The problem at this site is how to cover exposed hydrophobic side chains, spread over loops, a strand and helices, without crowding them or stranding nearby polar groups away from water. The target is a response regulator from Sphingomonas, possibly a single domain of it, and the binder is a 64-residue minibinder with four helices. Every structure and every effect on binding described here comes from computation, not experiment.

Target sequence: MRNGYGNTILVVDDEERIRSIIGEHLDECGFKTVLACNGDDALLLVKKCPEIDLIITDVKMPGILNGFDFIESALASRPTLRTIIMSGFTDEAETRRHVAQRFLIKPFTMSYLENEVYGLLEIDS

Starting binder: MRGDYKKYFKSRKDYNDLALGIESNPEYEEAVDKMTDEEFDEFMRLLVNGDPKFVEILKKAAKR

Predicted complex (target, then binder):
């Protein structure tokens, strides 16, 4: 239940309900979570918060940066970040799936997301 | 929303989280409503097990 201790995860999604569900689940796992509703604010958080270890972002977001652009900019700044992109099945994002270490197609269970996070952070569960 | 989602999940929380995702995206809801019972059963089994092949079923149904 508390396998996430010592790790901080940034969750980026413009849909407040989805952002809250993911954040609450990861909090229950023991992670610290940081939330953003767009890529521009998320990039500022990456720059301001060196403790962020892993990013989970939606592809489609309002503002200048989509999820792919945000990930590329974040990695340019901090190449050691772990990265997960969430995509809708109609978003036609598959050609750029390589931008992130994990590419998850919605919908998915919180248990599935949790296992992908553990795998990237090399947490035995 | 289609069918008896509950039988595929270990917890009410996992079921509620998935149902919320579908409700927030009408394209998913419409595609799911177009599935045969056999397709829906396979879609749900793949989804719960984290098998991305569920996307193929969604796309096929969405084209109807």
């Amino acid at each position: 239940m508390r396998n996430g201790y010592g790790n901080t995860i940034l969750v980026v999604d413009d849909e407040e309900r989805i952002r809250s569900i993911i954040g609450e689940h990861l909090d229950e796992c023991g992670f610290k979570t940081v939330l953003a509703c767009n890529g521009d604010d998320a990039l500022l958080l990456v720059k301001k918060c060196p403790e962020i270890d892993l990013i989970i972002t939606d592809v489609k977001m309002p503002g200048i940066l989509n999820g792919f652009d945000f990930i590329e900019s974040a990695l340019a700044s901090r190449p050691t970040l772990r990265t997960i992109i969430m995509s809708g099945f109609t978003d036609e994002a598959e050609t750029r799936r390589h931008v992130a270490q994990r590419f998850l197609i919605k919908p998915f269970t919180m248990s599935y997301l949790e296992n992908e996070v553990y795998g990237l952070l090399e947490i035995d569960s | 929303m289609r069918g008896d989602y509950k039988k595929y999940f270990k917890s009410r929380k996992d079921y509620n989280d998935l149902a919320l995702g579908i409700e927030s995206n009408p394209e998913y809801e419409e595609a799911v409503d177009k599935m045969t019972d056999e397709e829906f059963d396979e879609f749900m089994r793949l989804l719960v097990n984290g098998d991305p092949k569920f996307v193929e079923i969604l796309k096929k149904a969405a084209k109807r």

Each candidate is built from, and compared with, the best design so far, called the baseline. Residues belong to the binder unless marked as the target's.

The first candidate is L47V, in helix 3, where the leucine rests against target P107. Predicted affinity after this replacement is greatly improved, and the candidate becomes the baseline. V47 still meets the proline, I22 and F43 now join it there, and L18 reaches target F108. The shorter side chain probably lets its neighbors close in around the proline ring.

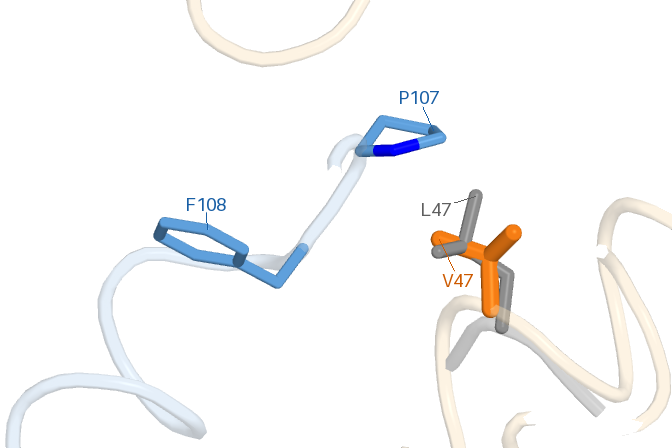
L47V beside target P107 and F108, with the old side chain gray, the new one orange and target residues blue. Each close-up shows one of several predicted models, with close polar atoms joined by dashes; the discussion ignores those that don't recur across predictions.

G21I puts a branched side chain on helix 1, where the glycine only grazes target I18. It is predicted to weaken binding sharply and is dropped. I21 contacts target P107, but the binder sits in a different pose. With the surrounding side chains as they are, there may be too little room for isoleucine.

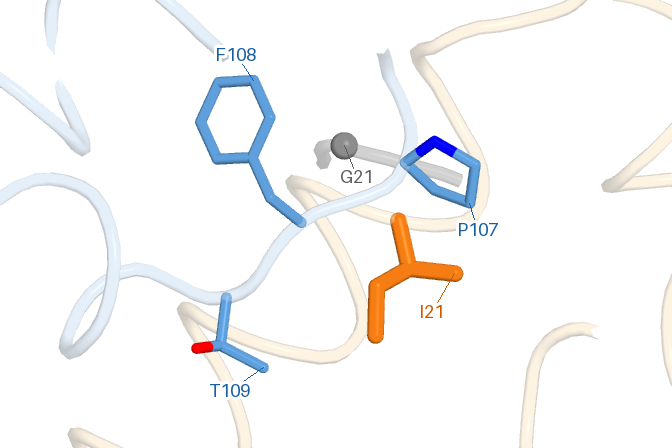
G21I near target P107, F108 and T109, with the old binder overlaid on the new pose.

F54Y adds a hydroxyl to a helix 4 ring that lies against target I105, K106 and P107. Incorporating it is expected to reduce affinity greatly, so F54 stays. The tyrosine hydrogen-bonds to the backbone of target I105 and P107, but V47 loses its contact with the proline. The new bonds apparently do not repay the disturbed packing and the cost of taking a hydroxyl out of water.

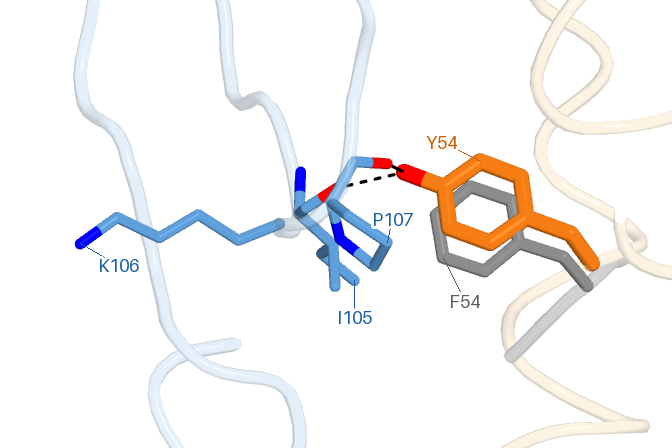
F54Y beside target I105, K106 and P107.

N49K replaces a helix 3 asparagine that has no stable contact with the target. The predicted direction for binding is upward, and K49 enters the baseline. The lysine only brushes target Y112, while E27 stops packing against target T90. These contacts do not explain the gain.

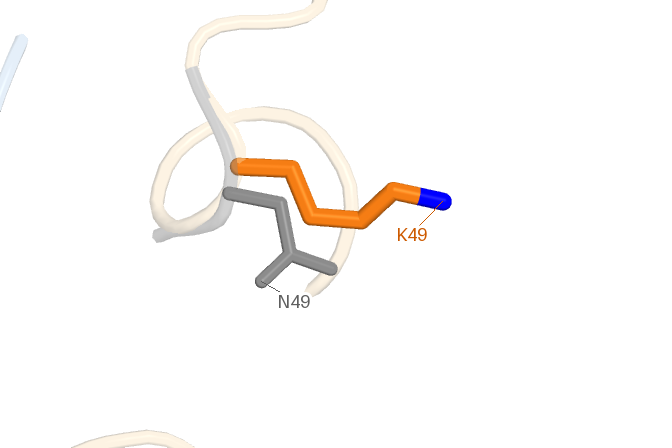
N49K, with no target residue near enough to draw.

In D17Y+G21I+Y28I+V55I, the outgoing D17 touches target I21 and M110, G21 skims target I18 and I21, and V55 meets target I105. Y28, in helix 2, lies against target F89, K106 and P107 and hydrogen-bonds to the backbone of the first two. Modelled affinity is essentially unchanged, and the baseline stands.

Y17 spreads over target I21, I22 and F108 through M110, and the binder's I21 meets target I18, K106 and P107. I28 keeps the packing without the hydrogen bonds, and I55 stays on target I105. G21I is tolerated in this company, perhaps because the smaller residue at 28 makes room, though the combination cannot establish that.

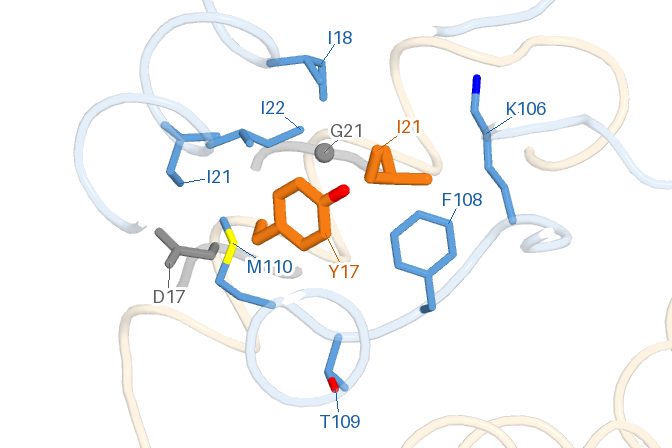
D17Y and G21I among target I18, I21, I22, K106, F108, T109 and M110.

L18F+A19L+L20E+V55E alters three contact residues: L18 on target P107 and F108, L20 on target R17 and I21, and V55 on target I105. A19 has no regular partner. The set is predicted to weaken binding substantially and is discarded. The pose shifts, and K13 and D14 lose polar contacts. F18 keeps the leucine's partners and L19 finds none, while E20 retains only target I21 and E55 moves to target F89. Carboxylates against nonpolar side chains are a plausible cost, although the bulkier F18 may contribute.

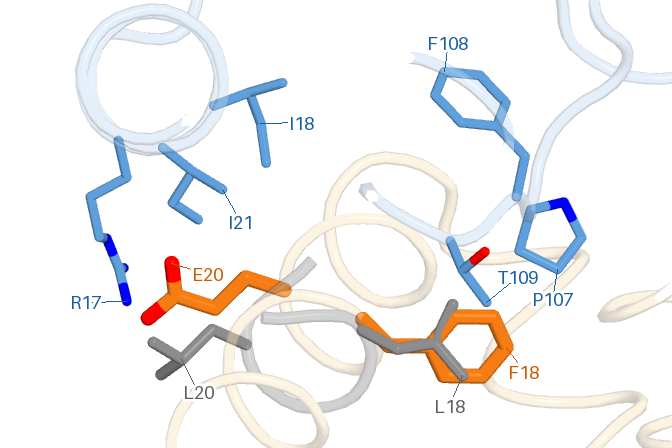
L18F and L20E near target R17, I18, I21, P107, F108 and T109.

N16D introduces a charge at a helix 1 position with no lasting target contact. It is not expected to alter affinity appreciably and is not kept. D16 also has no partner, which probably explains the indifference, although E27 regains its packing with target T90.

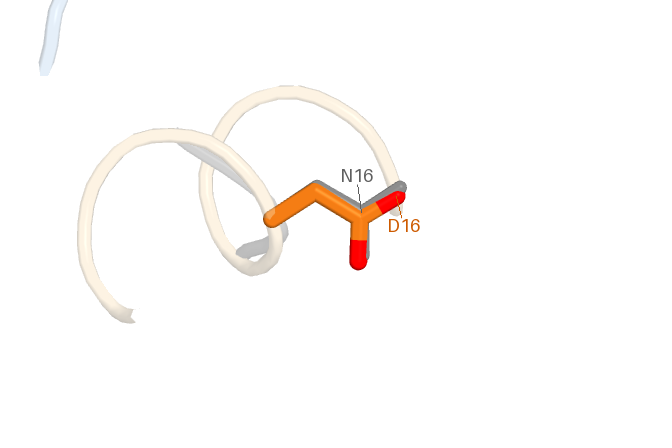
N16D, with no target residue within drawing range.

A31P+F54R+L58I+K59E involves A31, which lightly touches target F89, L58 and K59, which sit against that ring, and F54, which covers target I105 through P107. Predicted binding heads steeply downward, leaving the baseline in place. No reliable pose emerges, so new contacts cannot be read. A proline within helix 2 and an arginine on a hydrophobic patch are both reasonable suspects.

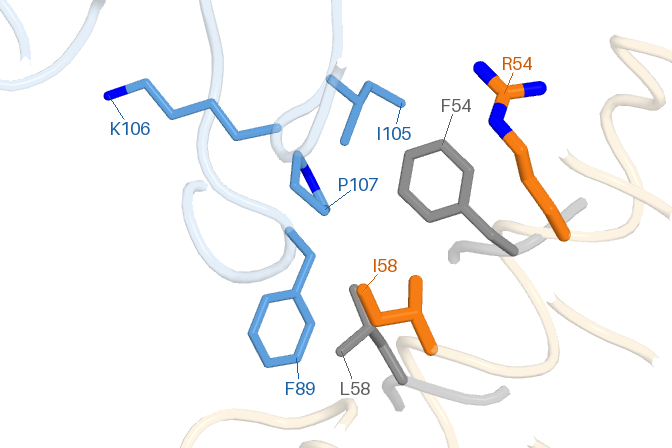
F54R and L58I, overlaid on the baseline pose, near target F89, I105, K106 and P107.

D14Y+E27L+F43Y+L58I replaces two hydrogen-bonding residues, D14 at target S111 and E27 at target T90, along with F43 on target P107 and L58 on target F89. Computed affinity is greatly reduced, and none of the replacements is retained. The binder's placement is too uncertain to interpret. Lost hydrogen bonds or a hydroxyl near the proline could matter, but their effects cannot be separated.

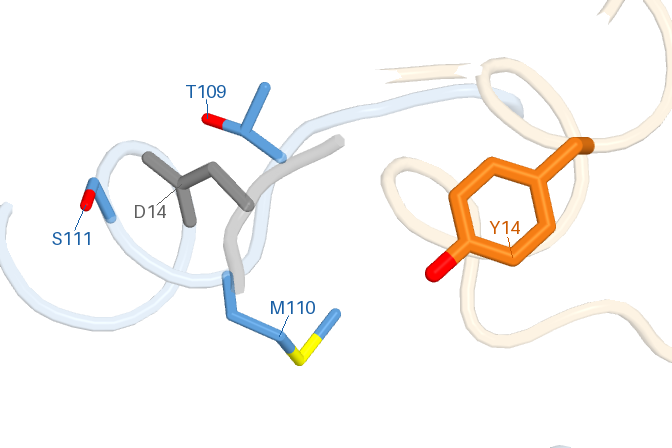
D14Y, overlaid on the baseline pose, near target T109, M110 and S111.

K6R+L18F+Y28R+F54Q changes K6, a loop residue without a consistent contact, and three residues around target P107. Of these, L18 also meets target F108, Y28 target F89 and K106, and F54 target I105 and K106. The calculation predicts much weaker binding, so the baseline holds. R6 remains unengaged and F18 adds target T109, but R28 keeps only the proline and Q54 hardly reaches its partners. D14 also loses its bonds to target S111. Exchanging two aromatic rings for polar side chains likely strips away useful nonpolar coverage.

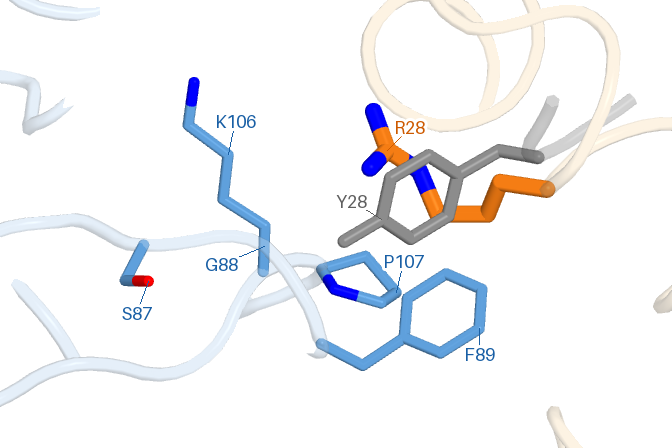
Y28R near target S87, G88, F89, K106 and P107.

D14T+G50N+F54W replaces the aspartate bonded to target S111, a loop glycine grazing target Y112, and the phenylalanine over target I105 through P107. Incorporating these is expected to cut affinity severely, and they are set aside. The model gives no trustworthy arrangement of the complex. Tryptophan may be too large for the space, though either other replacement could be responsible.

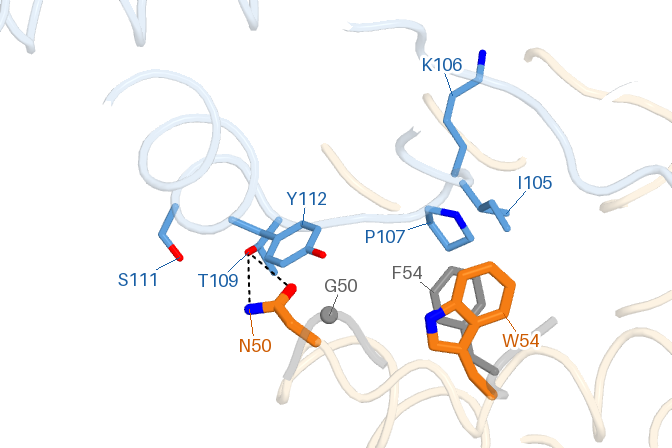
F54W and G50N near target I105, K106, P107, T109, S111 and Y112.

A19F+G21I+Y28M changes the unengaged A19, the glycine skimming target I18 and I21, and the tyrosine that packs and hydrogen-bonds around target F89 and K106. The predicted direction is upward, and this candidate becomes the baseline. F19 has no stable partner. The binder's I21 meets target I18, K106 and P107, M28 keeps the tyrosine's packing without its hydrogen bonds, and S24 gains target I18.

Both candidates that tolerate G21I also put a smaller nonpolar residue at 28. This suggests that the two positions share space around target K106 and P107, although the pair is never tested alone.

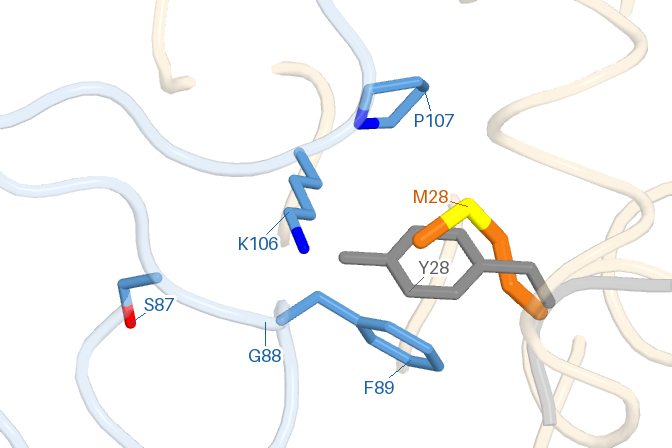
Y28M near target S87, G88, F89, K106 and P107.

K49N restores the original asparagine in place of the lysine brushing target Y112. Predicted affinity is about the same, and K49 stays. N49 makes the same faint contact. Whatever favored lysine earlier seems to depend on the rest of the design, and is weak evidence for a specific interaction.

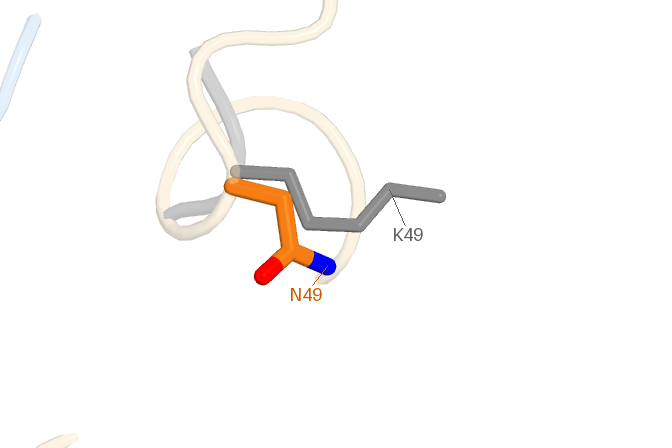
K49N, with no target residue close enough to show.

I21V+G50F+L58A shortens I21, which meets target I18, K106 and P107, and L58, which meets target F89. It also adds a ring at the glycine near target Y112. The set is predicted to weaken binding greatly and is not adopted. No dependable pose is found. Reduced hydrophobic coverage could be the cause, as could a loop that needs glycine's flexibility.

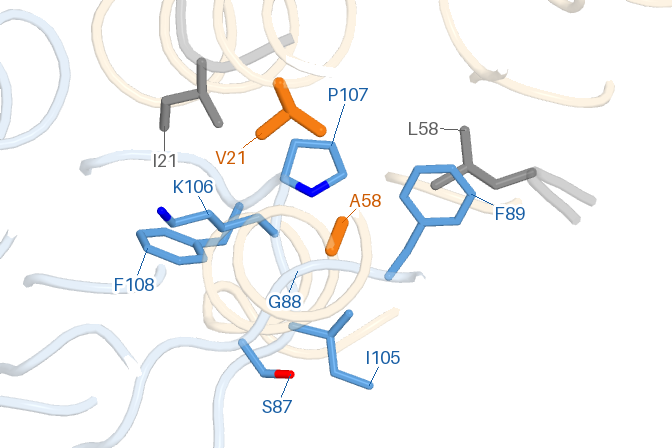
I21V and L58A, overlaid on the baseline pose, near target S87 through F89 and I105 through F108.

I22V trims a helix 1 residue that touches target P107. It is expected to leave affinity roughly where it is, and the baseline does not change. V22 keeps the proline contact, L20 gains target R17 and I18, and the binder's I21 trades target I18 for target I21. The missing carbon appears dispensable.

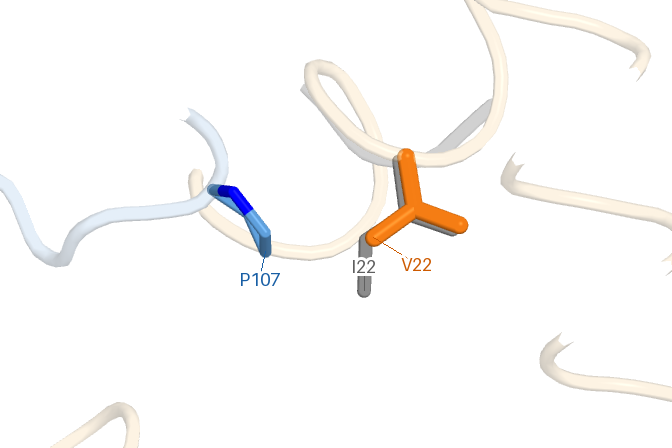
I22V beside target P107.

I22V+E27V+R45K+V48I combines that trim with replacements of E27, now against target F89, and two helix 3 residues: R45, which has no steady partner, and V48, which skims target T109 and Y112. Modelled binding moves upward, and all four enter the baseline. V22 stays on target P107, V27 meets target F89, K45 remains unengaged and I48 only grazes target T109. Helix 1 contacts rearrange as with I22V alone, so the gain probably involves the other replacements. Valine plausibly suits the aromatic ring better than glutamate, but its contribution is not isolated.

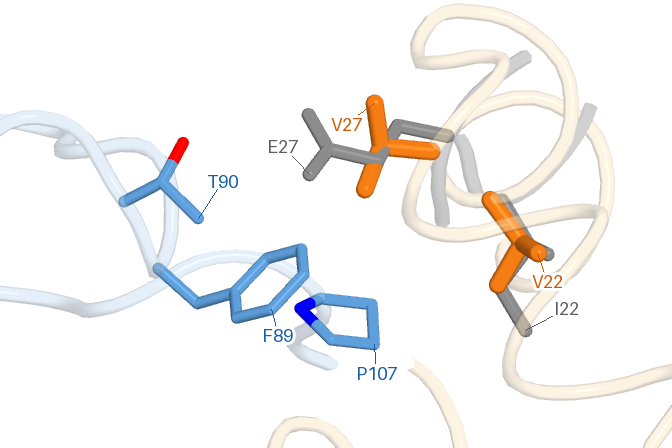
E27V and I22V near target F89, T90 and P107.

F9M+K13N+K49R+K59R replaces the loop residue F9, on target T109, and three lysines: K13 and K49, lightly touching target E28 and Y112 respectively, and K59, against target F89. Predicted affinity is greatly reduced, and the baseline is kept. M9 and R49 have no stable contacts, N13 grazes target H25, and R59 stays on target F89. The pose shifts, and although R12 gains a salt bridge to target E28, L18 leaves target P107 and D17 leaves target I21 and M110. Losing the F9 ring may loosen this end of the interface.

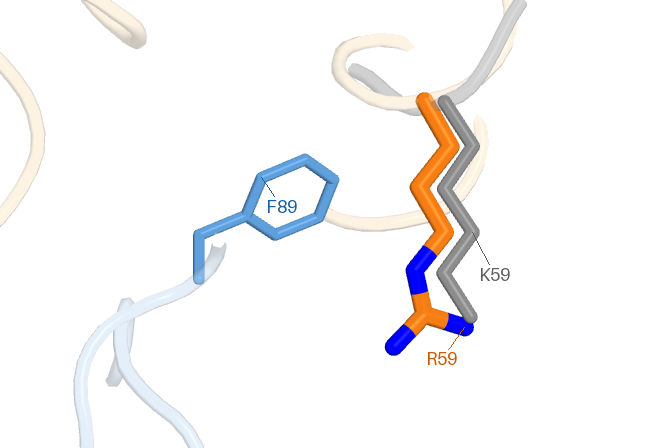
K59R beside target F89, with the old binder overlaid on the new pose.

The best design overall is the baseline produced by I22V+E27V+R45K+V48I. Relative to the start it carries A19F+G21I+I22V+E27V+Y28M+R45K+L47V+V48I+N49K, and it is predicted to bind far better, with a confidently modelled interface.

Final binder: MRGDYKKYFKSRKDYNDLFLIVESNPVMEEAVDKMTDEEFDEFMKLVIKGDPKFVEILKKAAKR

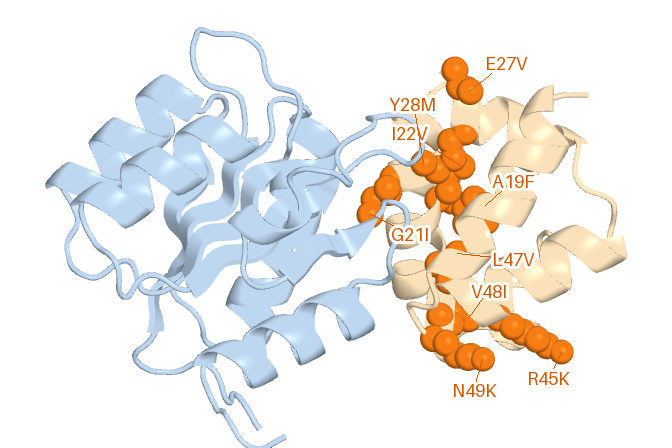
The final complex, with the target pale blue, the binder pale orange and side chains that differ from the start as orange spheres.

The predictions favor a closely fitted nonpolar cup around target P107, formed by L18, I21, V22, M28, F43, V47 and F54. Size matters here: valine outperforms leucine at 47, valine and isoleucine both serve at 22, and isoleucine at 21 is tolerated only in candidates with a smaller nonpolar residue at 28. Position 54 does best as phenylalanine among the residues tried. Target F89 is covered by V27, M28, V55, L58 and K59, with V55 also reaching target I105. Along the target's helical edge, L20 and S24 meet target I18 and D17 meets target I21 and M110, while F9 covers target T109.

The models disfavor a hydroxyl at 54, even one that makes hydrogen bonds. Charged replacements on the hydrophobic face, at 20, 28, 54 and 55, also look best avoided, though that evidence comes only from combinations. Overall, the predictions reward well-fitted hydrophobic side chains around target P107 and F89 over added polar bonds.